# Changes to a nanobody designed against a putative antitoxin

The target is a putative toxin-antitoxin system antitoxin component of the TIGR02293 family.

Target sequence: MSMATIARKTVAQFVPSSSIAKAARIQPGRSLGLKRMELPTLLKVITSGLRWSAVESFLQESGFTQLQLAQYLGIPVRTLARRKEAGGLDENESERLLRLSEIYDAALDLFAGDKADAREWLLSPVRGLNNSRPIDYARTDYGAREVRNLIGRLEHGVFS

Starting nanobody (VHH), numbered sequentially along the chain, as is the target: QVQLVESGGGLVQPGGSLRLSCAASGFTIPPYSVNWYRQVPGQGLEWVTSIKDDGTTRYADSVKGRFTVSRDNPKSTVSLQMNSLKPEDTGVYYCMALTFDGVWEYHWGQGTQVTVSS

The predicted pose of the binder on its target:
Amino acid sequence: MSMATIARKTVAQFVPSSSIAKAARIQPGRSLGLKRMELPTLLKVITSGLRWSAVESFLQESGFTQLQLAQYLGIPVRTLARRKEAGGLDENESERLLRLSEIYDAALDLFAGDKADAREWLLSPVRGLNNSRPIDYARTDYGAREVRNLIGRLEHGVFS
Amino acid sequence: QVQLVESGGGLVQPGGSLRLSCAASGFTIPPYSVNWYRQVPGQGLEWVTSIKDDGTTRYADSVKGRFTVSRDNPKSTVSLQMNSLKPEDTGVYYCMALTFDGVWEYHWGQGTQVTVSS
Repeated sequence: MSMATIARKTVAQFVPSSSIAKAARIQPGRSLGLKRMELPTLLKVITSGLRWSAVESFLQESGFTQLQLAQYLGIPVRTLARRKEAGGLDENESERLLRLSEIYDAALDLFAGDKADAREWLLSPVRGLNNSRPIDYARTDYGAREVRNLIGRLEHGVFS
Repeated sequence: QVQLVESGGGLVQPGGSLRLSCAASGFTIPPYSVNWYRQVPGQGLEWVTSIKDDGTTRYADSVKGRFTVSRDNPKSTVSLQMNSLKPEDTGVYYCMALTFDGVWEYHWGQGTQVTVSS
């Protein structure tokens, strides 16, 4: 195996699935404790707001603290505590938590199921992200996409 | 300069054994973990096993009970003992070192070919 072979990007090209692939069921981030569901149902769940039980599942599964989650969501920790009394998150908070849960799942797979390692990776600087923390990148769609791209490169043996 | 060099690959009959080695040099701190991946012809990279600096090991379901990863810190090597090899284990095996010194970083070896066939 030459170095040129390793450096060459043999990308698993995204090939769009059949244009008739309707009604696909989607697995929301596993750490949320939600079942697979159709896209319209997921959109309703997000616009209505994730229930507090999904937040509890995420905290329990990931080991993030409420303070860390509140910082990610961009709200004071006391506001997050009030969401528990209100029964759930608002739409924007729910989209952000869904995004974080999906990034956590990807990190969990990268660390072969080690929850503590996945969490610490998300909370620590990574050279492939300009020495930024993945959780900070994940606050926006573009940043989260970069985190998922990095994880994909690591899983497919592409360096950088 | 950091380097990982895999060795020990070769041709073996089904049911046979091979022992791969991953020799690390140039690291200023010991890797947090060393992982084995394999590239199966026509498919993507597949995680096989990992060993952390504390000795904790994990295995893909497809290799549990047949493969054993071990670490020799004085020699800066990680070994992969592969028993009861099957044709589906054929591929190029890579080691990857994950380091953390305040920043996470990844280092890949160049790979070693394992071929399991009659």

All structures and binding effects described here come from computation rather than experiment.

1. With E to F at position 105 and Y to A at position 106, both in CDR3, predicted binding is reduced. In the starting binder, E105 forms a salt bridge with target R127, while Y106 hydrogen-bonds to target W121 and rests against L154. The variant cannot be placed reliably on the target. Losing the charge pair, the ring or both may be responsible, and the starting design is kept.

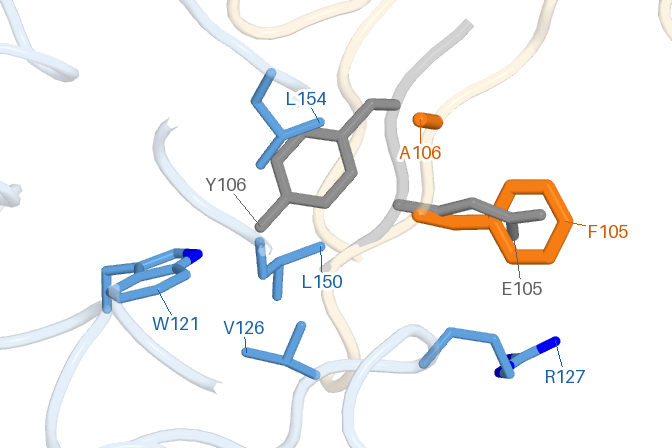
Y to A at 106 and E to F at 105 near target W121, R127 and L154, with old side chains gray, new ones orange and target residues blue. Only one of the repeated predictions is pictured each time, with dashes for its possible hydrogen bonds; the text goes by what most predictions agree on, which may be fewer bonds.

2. Combining R to Q at position 58 in CDR2 with L to Q at position 98 in CDR3 is computed to be unfavorable. Binder R58 originally hydrogen-bonds to the backbone of target A112, and L98 lies against target F111. A polar amide plausibly suits that aromatic ring less well than leucine does, but no dependable binding geometry emerges to test the idea. Neither change is retained.

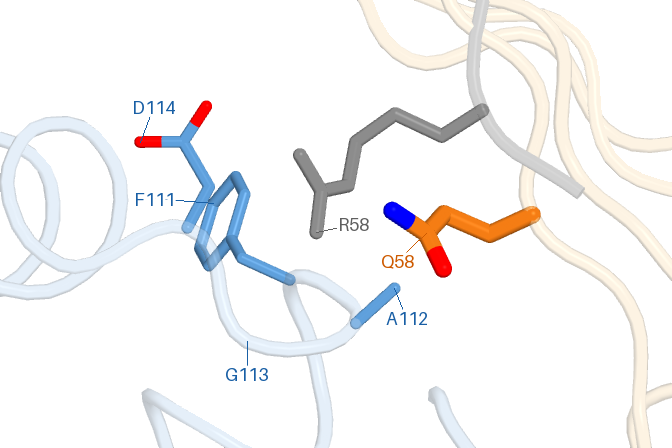
R to Q at 58, with target F111, A112, G113 and D114.

3. Y to G at position 32 in CDR1, together with L to I at position 98, leaves predicted binding essentially unchanged. Glycine gives up the tyrosine's hydrogen bond and packing with target D117, while isoleucine maintains the contact with target F111. New interactions elsewhere, including a hydrogen bond from binder Y37 to the backbone of target L110, may compensate. The starting design remains the best design so far.

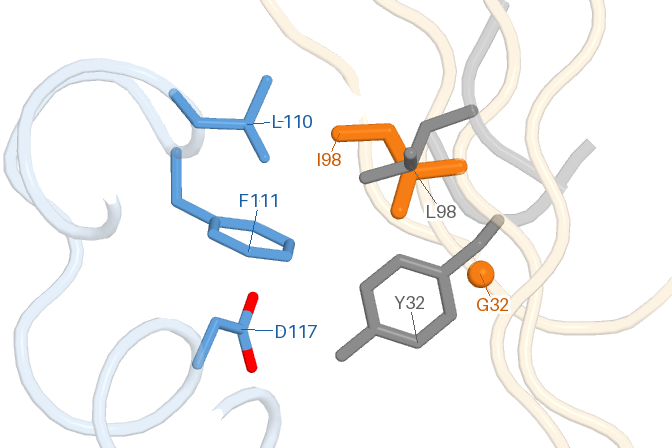
L to I at 98 and Y to G at 32, with target L110, F111 and D117.

4. When L to I at position 98 is paired with Y to F at position 106, the modelled interaction gets much stronger. Binder I98 still meets target F111. Lacking the hydroxyl, F106 loses the hydrogen bond to target W121 but touches L110 and F111 as well as L154, suggesting that this hydrophobic patch suits a fully nonpolar side chain. Binder W108 also gains a hydrogen bond to the backbone of target L154. Neither change is tested alone, and both are carried forward.

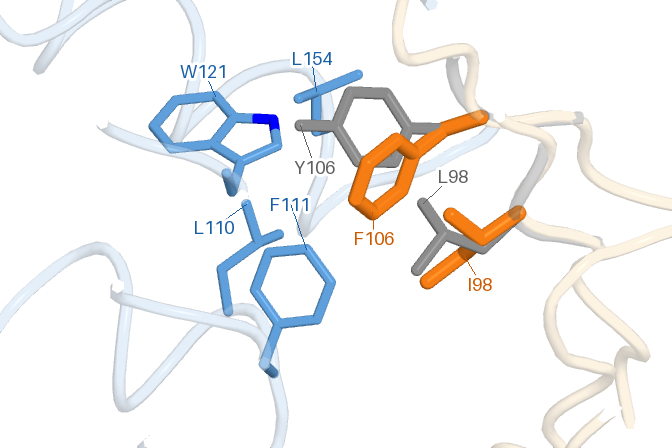
Y to F at 106 and L to I at 98 near target L110, F111, W121 and L154, with the old binder overlaid on the new pose.

5. F to L at position 100 and F to V at position 106, both in CDR3, are together predicted to be damaging. Leucine does not sustain the contact that binder F100 makes with target S124. Valine keeps target L154 but loses L110 and F111. Both replacements may be too small to reach their partners fully, and variant 4 stays in place.

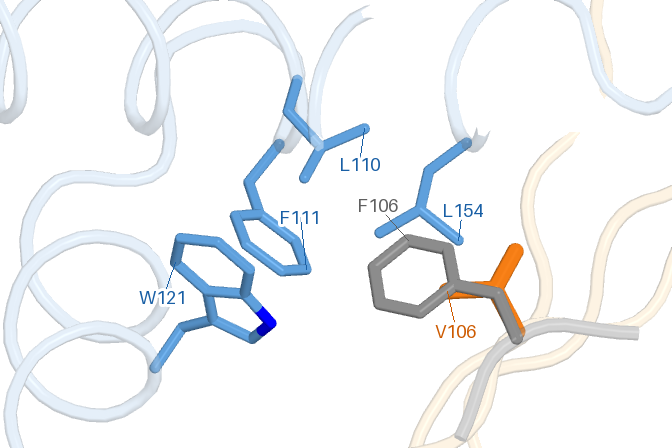
F to V at 106, with target L110, F111, W121 and L154.

6. For Y to P at position 32 with F to L at position 100, the predicted effect is strongly negative. The binder loses the Y32 hydrogen bond to target D117 and the F100 contact with target S124, and its V103 parts from target P125, V126 and N131. Since glycine at 32 is tolerated in variant 3, loss of the tyrosine may not be the whole explanation. Proline's backbone constraint or the leucine could also matter. Both changes are dropped.

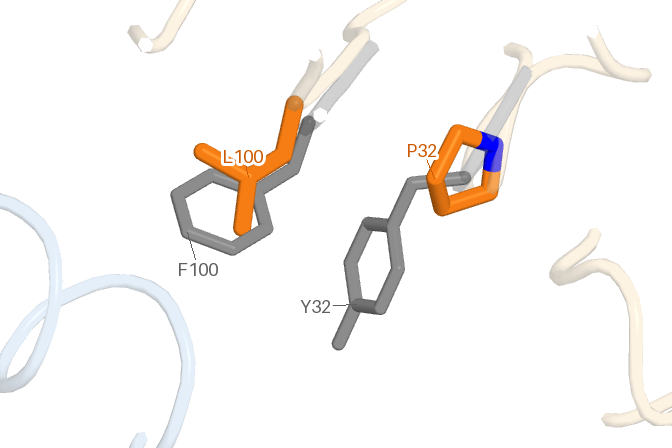
Y to P at 32 and F to L at 100, with the old binder overlaid on the new pose.

7. R to S at position 58 plus I to V at position 98 sharply reduces predicted binding. Serine reproduces neither the arginine's hydrogen bond to the backbone of target A112 nor its contact with D114. Valine, one carbon smaller than isoleucine, only grazes target F111, and the binder shifts. Lost reach at either position could explain the result. Variant 4 is still the best design so far.

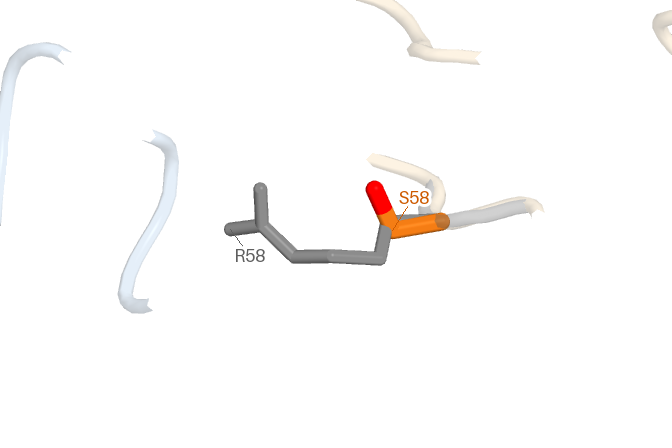
R to S at 58, with the old binder overlaid on the new pose.

8. The single change S to R at position 33 in CDR1 improves predicted binding. Serine has no stable partner, whereas arginine lies against target F111 and forms salt bridges with D114 and D117. Its long chain and positive tip appear well matched to an aromatic ring bordered by acids. The binder repositions, its N35 gaining a hydrogen bond to the backbone of target L110 as its W108 loses the one to target L154. This variant becomes the best design so far.

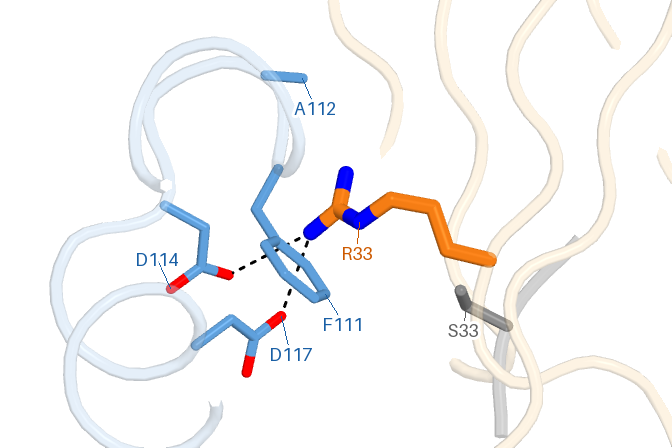
S to R at 33, with target F111, A112, D114 and D117.

9. W to V at position 104 in CDR3 is computed to be highly unfavorable. The tryptophan spans target F111, W121, S124 and V126, of which valine reaches only W121. Backbone hydrogen bonds to target P125 and R127 survive, so the loss probably reflects the missing indole surface, along with contacts that lapse elsewhere. Tryptophan is kept.

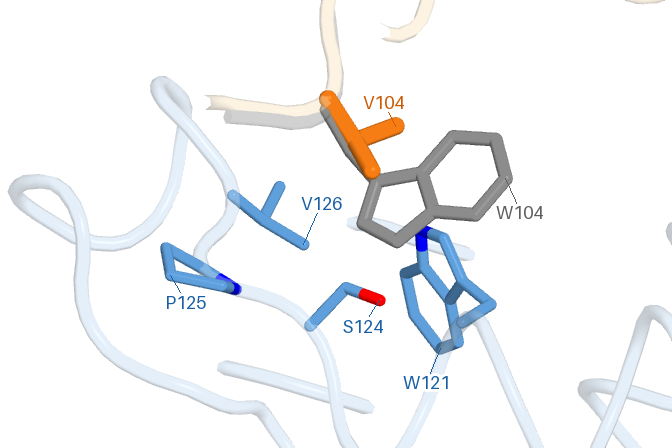
W to V at 104 near target W121, S124, P125 and V126, with the old binder overlaid on the new pose.

10. With F to L at position 100 and F to M at position 106, the modelled interaction gets much weaker. Leucine again fails to hold target S124. At 106, the ring's contacts with target L110, W121 and L154 give way to methionine contacts with L110 and L150. This variant alone cannot apportion the loss between the changes, and variant 8 stands.

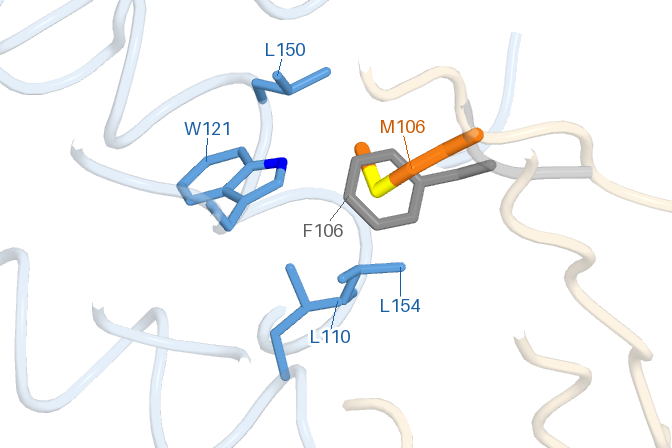
F to M at 106, with target L110, W121, L150 and L154.

11. R to K at position 33 has a negative predicted effect. Lysine preserves the salt bridges with target D114 and D117 but not the packing against F111. The binder also moves, and its N35 loses the hydrogen bond to target L110. Positive charge thus seems to be only part of what arginine offers, perhaps because its flat guanidinium group fits better beside a ring. Arginine stays.

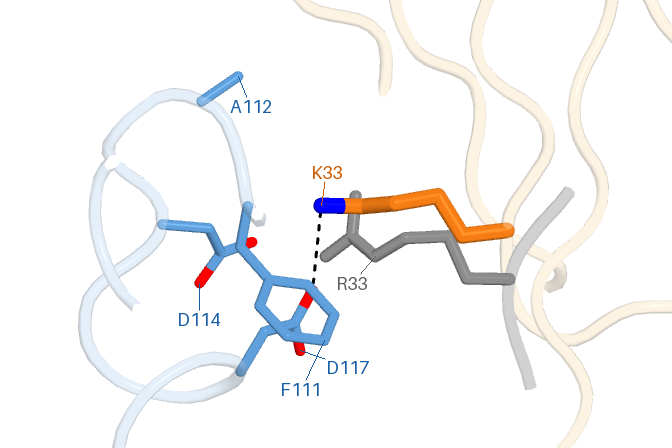
R to K at 33, with target F111, A112, D114 and D117.

12. V to P at position 103 with F to D at position 106 is predicted to be severely damaging. Beforehand, binder V103 lies along the target loop at P125, V126 and R127, and F106 sits among target L110, W121 and L154. No trustworthy arrangement of the new complex is obtained. Burying a carboxylate in that nonpolar patch is likely to be costly, and proline may distort CDR3. Neither change is adopted.

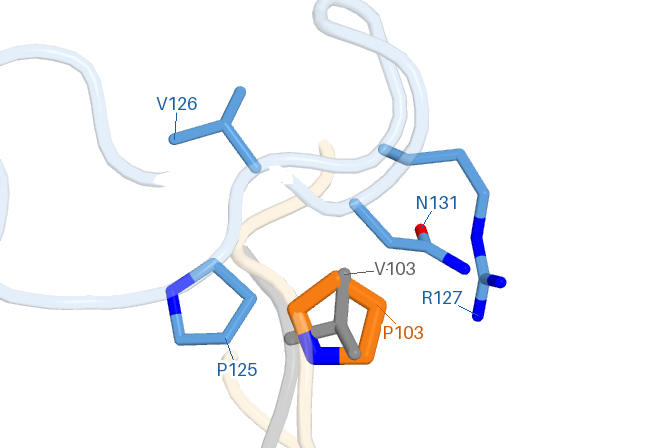
V to P at 103 near target P125, V126, R127 and N131, with the variant overlaid on the earlier design's pose.

13. After W to I at position 104, predicted binding is greatly reduced. Isoleucine retains the backbone hydrogen bonds and touches target W121 and S124, but misses F111 and V126. Together with the valine result, this suggests that hydrophobicity is insufficient here without the breadth of tryptophan. Variant 8 remains the best design so far.

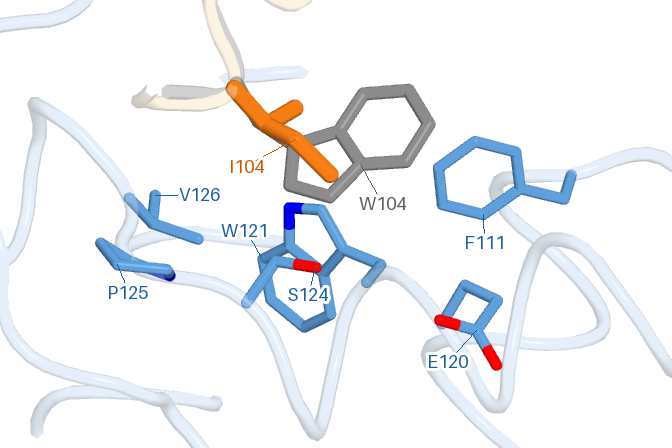
W to I at 104, with target F111, W121, S124 and V126.

14. F to W at position 100 combined with F to M at position 106 is computed to be favorable. Tryptophan maintains the contact with target S124, while methionine keeps target L110 and trades W121 and L154 for L150. This variant differs from variant 10 only at position 100, so tryptophan is clearly preferred to leucine there, possibly because a broad ring can reach target S124. Whether methionine itself helps is unresolved. Both changes are carried forward.

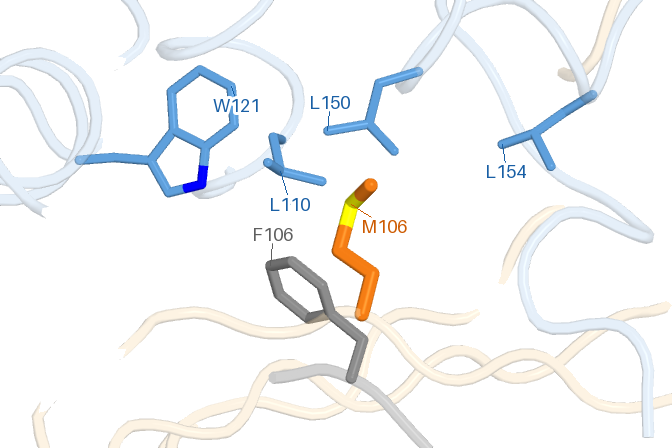
F to M at 106, shown among target L110, W121, L150 and L154.

15. Y to R at position 32 and S to D at position 50 in CDR2 together have a strongly negative predicted effect. Arginine forms a salt bridge with target D117, replacing the tyrosine's hydrogen bond, but loses its contact with target F111. Aspartate, like serine, only brushes target A112. The binder shifts, and its N35 and I98 both disengage from target L110, which may outweigh the new charge pair. Variant 14 is retained.

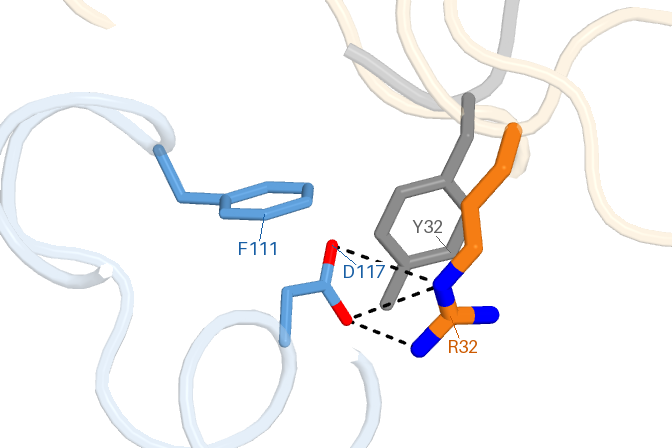
Y to R at 32, with target F111 and D117.

16. S to T at position 50 with D to E at position 101 in CDR3 makes the modelled interaction much weaker. Binder S50 and D101 have only marginal contact with target A112 and R127, respectively, and their replacements have no lasting contact. Binder Y32 and W104 also lose touch with target F111, hinting at an indirect effect, but the contacts do not readily explain so large a loss. Neither change is kept.

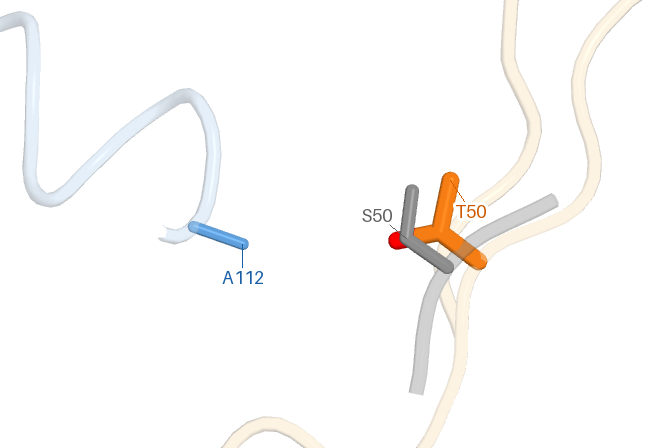
S to T at 50, with target A112.

The best design overall is variant 14, whose interface is confidently modelled and whose predicted binding is greatly improved over the start. Relative to the starting nanobody, it carries S to R at position 33, L to I at position 98, F to W at position 100 and Y to M at position 106.

Final sequence: QVQLVESGGGLVQPGGSLRLSCAASGFTIPPYRVNWYRQVPGQGLEWVTSIKDDGTTRYADSVKGRFTVSRDNPKSTVSLQMNSLKPEDTGVYYCMAITWDGVWEMHWGQGTQVTVSS

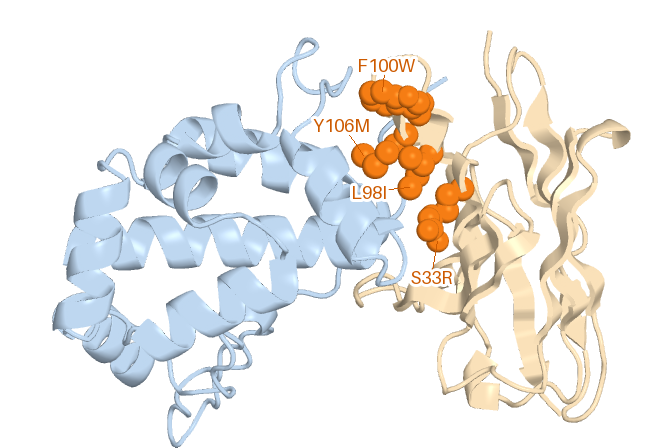
The final complex, with the target pale blue, the binder pale orange and side chains that differ from the start as orange spheres.

The predictions favor a binder that covers the target's hydrophobic surface around L110, F111, W121, L150 and L154 while presenting positive charge to its D114 and D117. On the binder, this means tryptophan at 104, isoleucine at 98 and a sizeable nonpolar residue, phenylalanine or methionine, at 106. Arginine is preferred to lysine at 33, where it joins binder K52 at the target's acids and also meets target F111. An aromatic residue at 100 holds target S124. Binder V103, E105 and the W104 backbone engage the target loop from P125 to R127, while binder Y32, N35 and R58 supply further hydrogen bonds.

The clearest thing to avoid is a smaller aliphatic residue at 104. On the less direct evidence of paired changes, the predictions also disfavor leucine at 100, small or acidic residues at 106, glutamine or valine at 98, shorter side chains at 58, proline at 32 or 103, and aspartate or threonine at 50.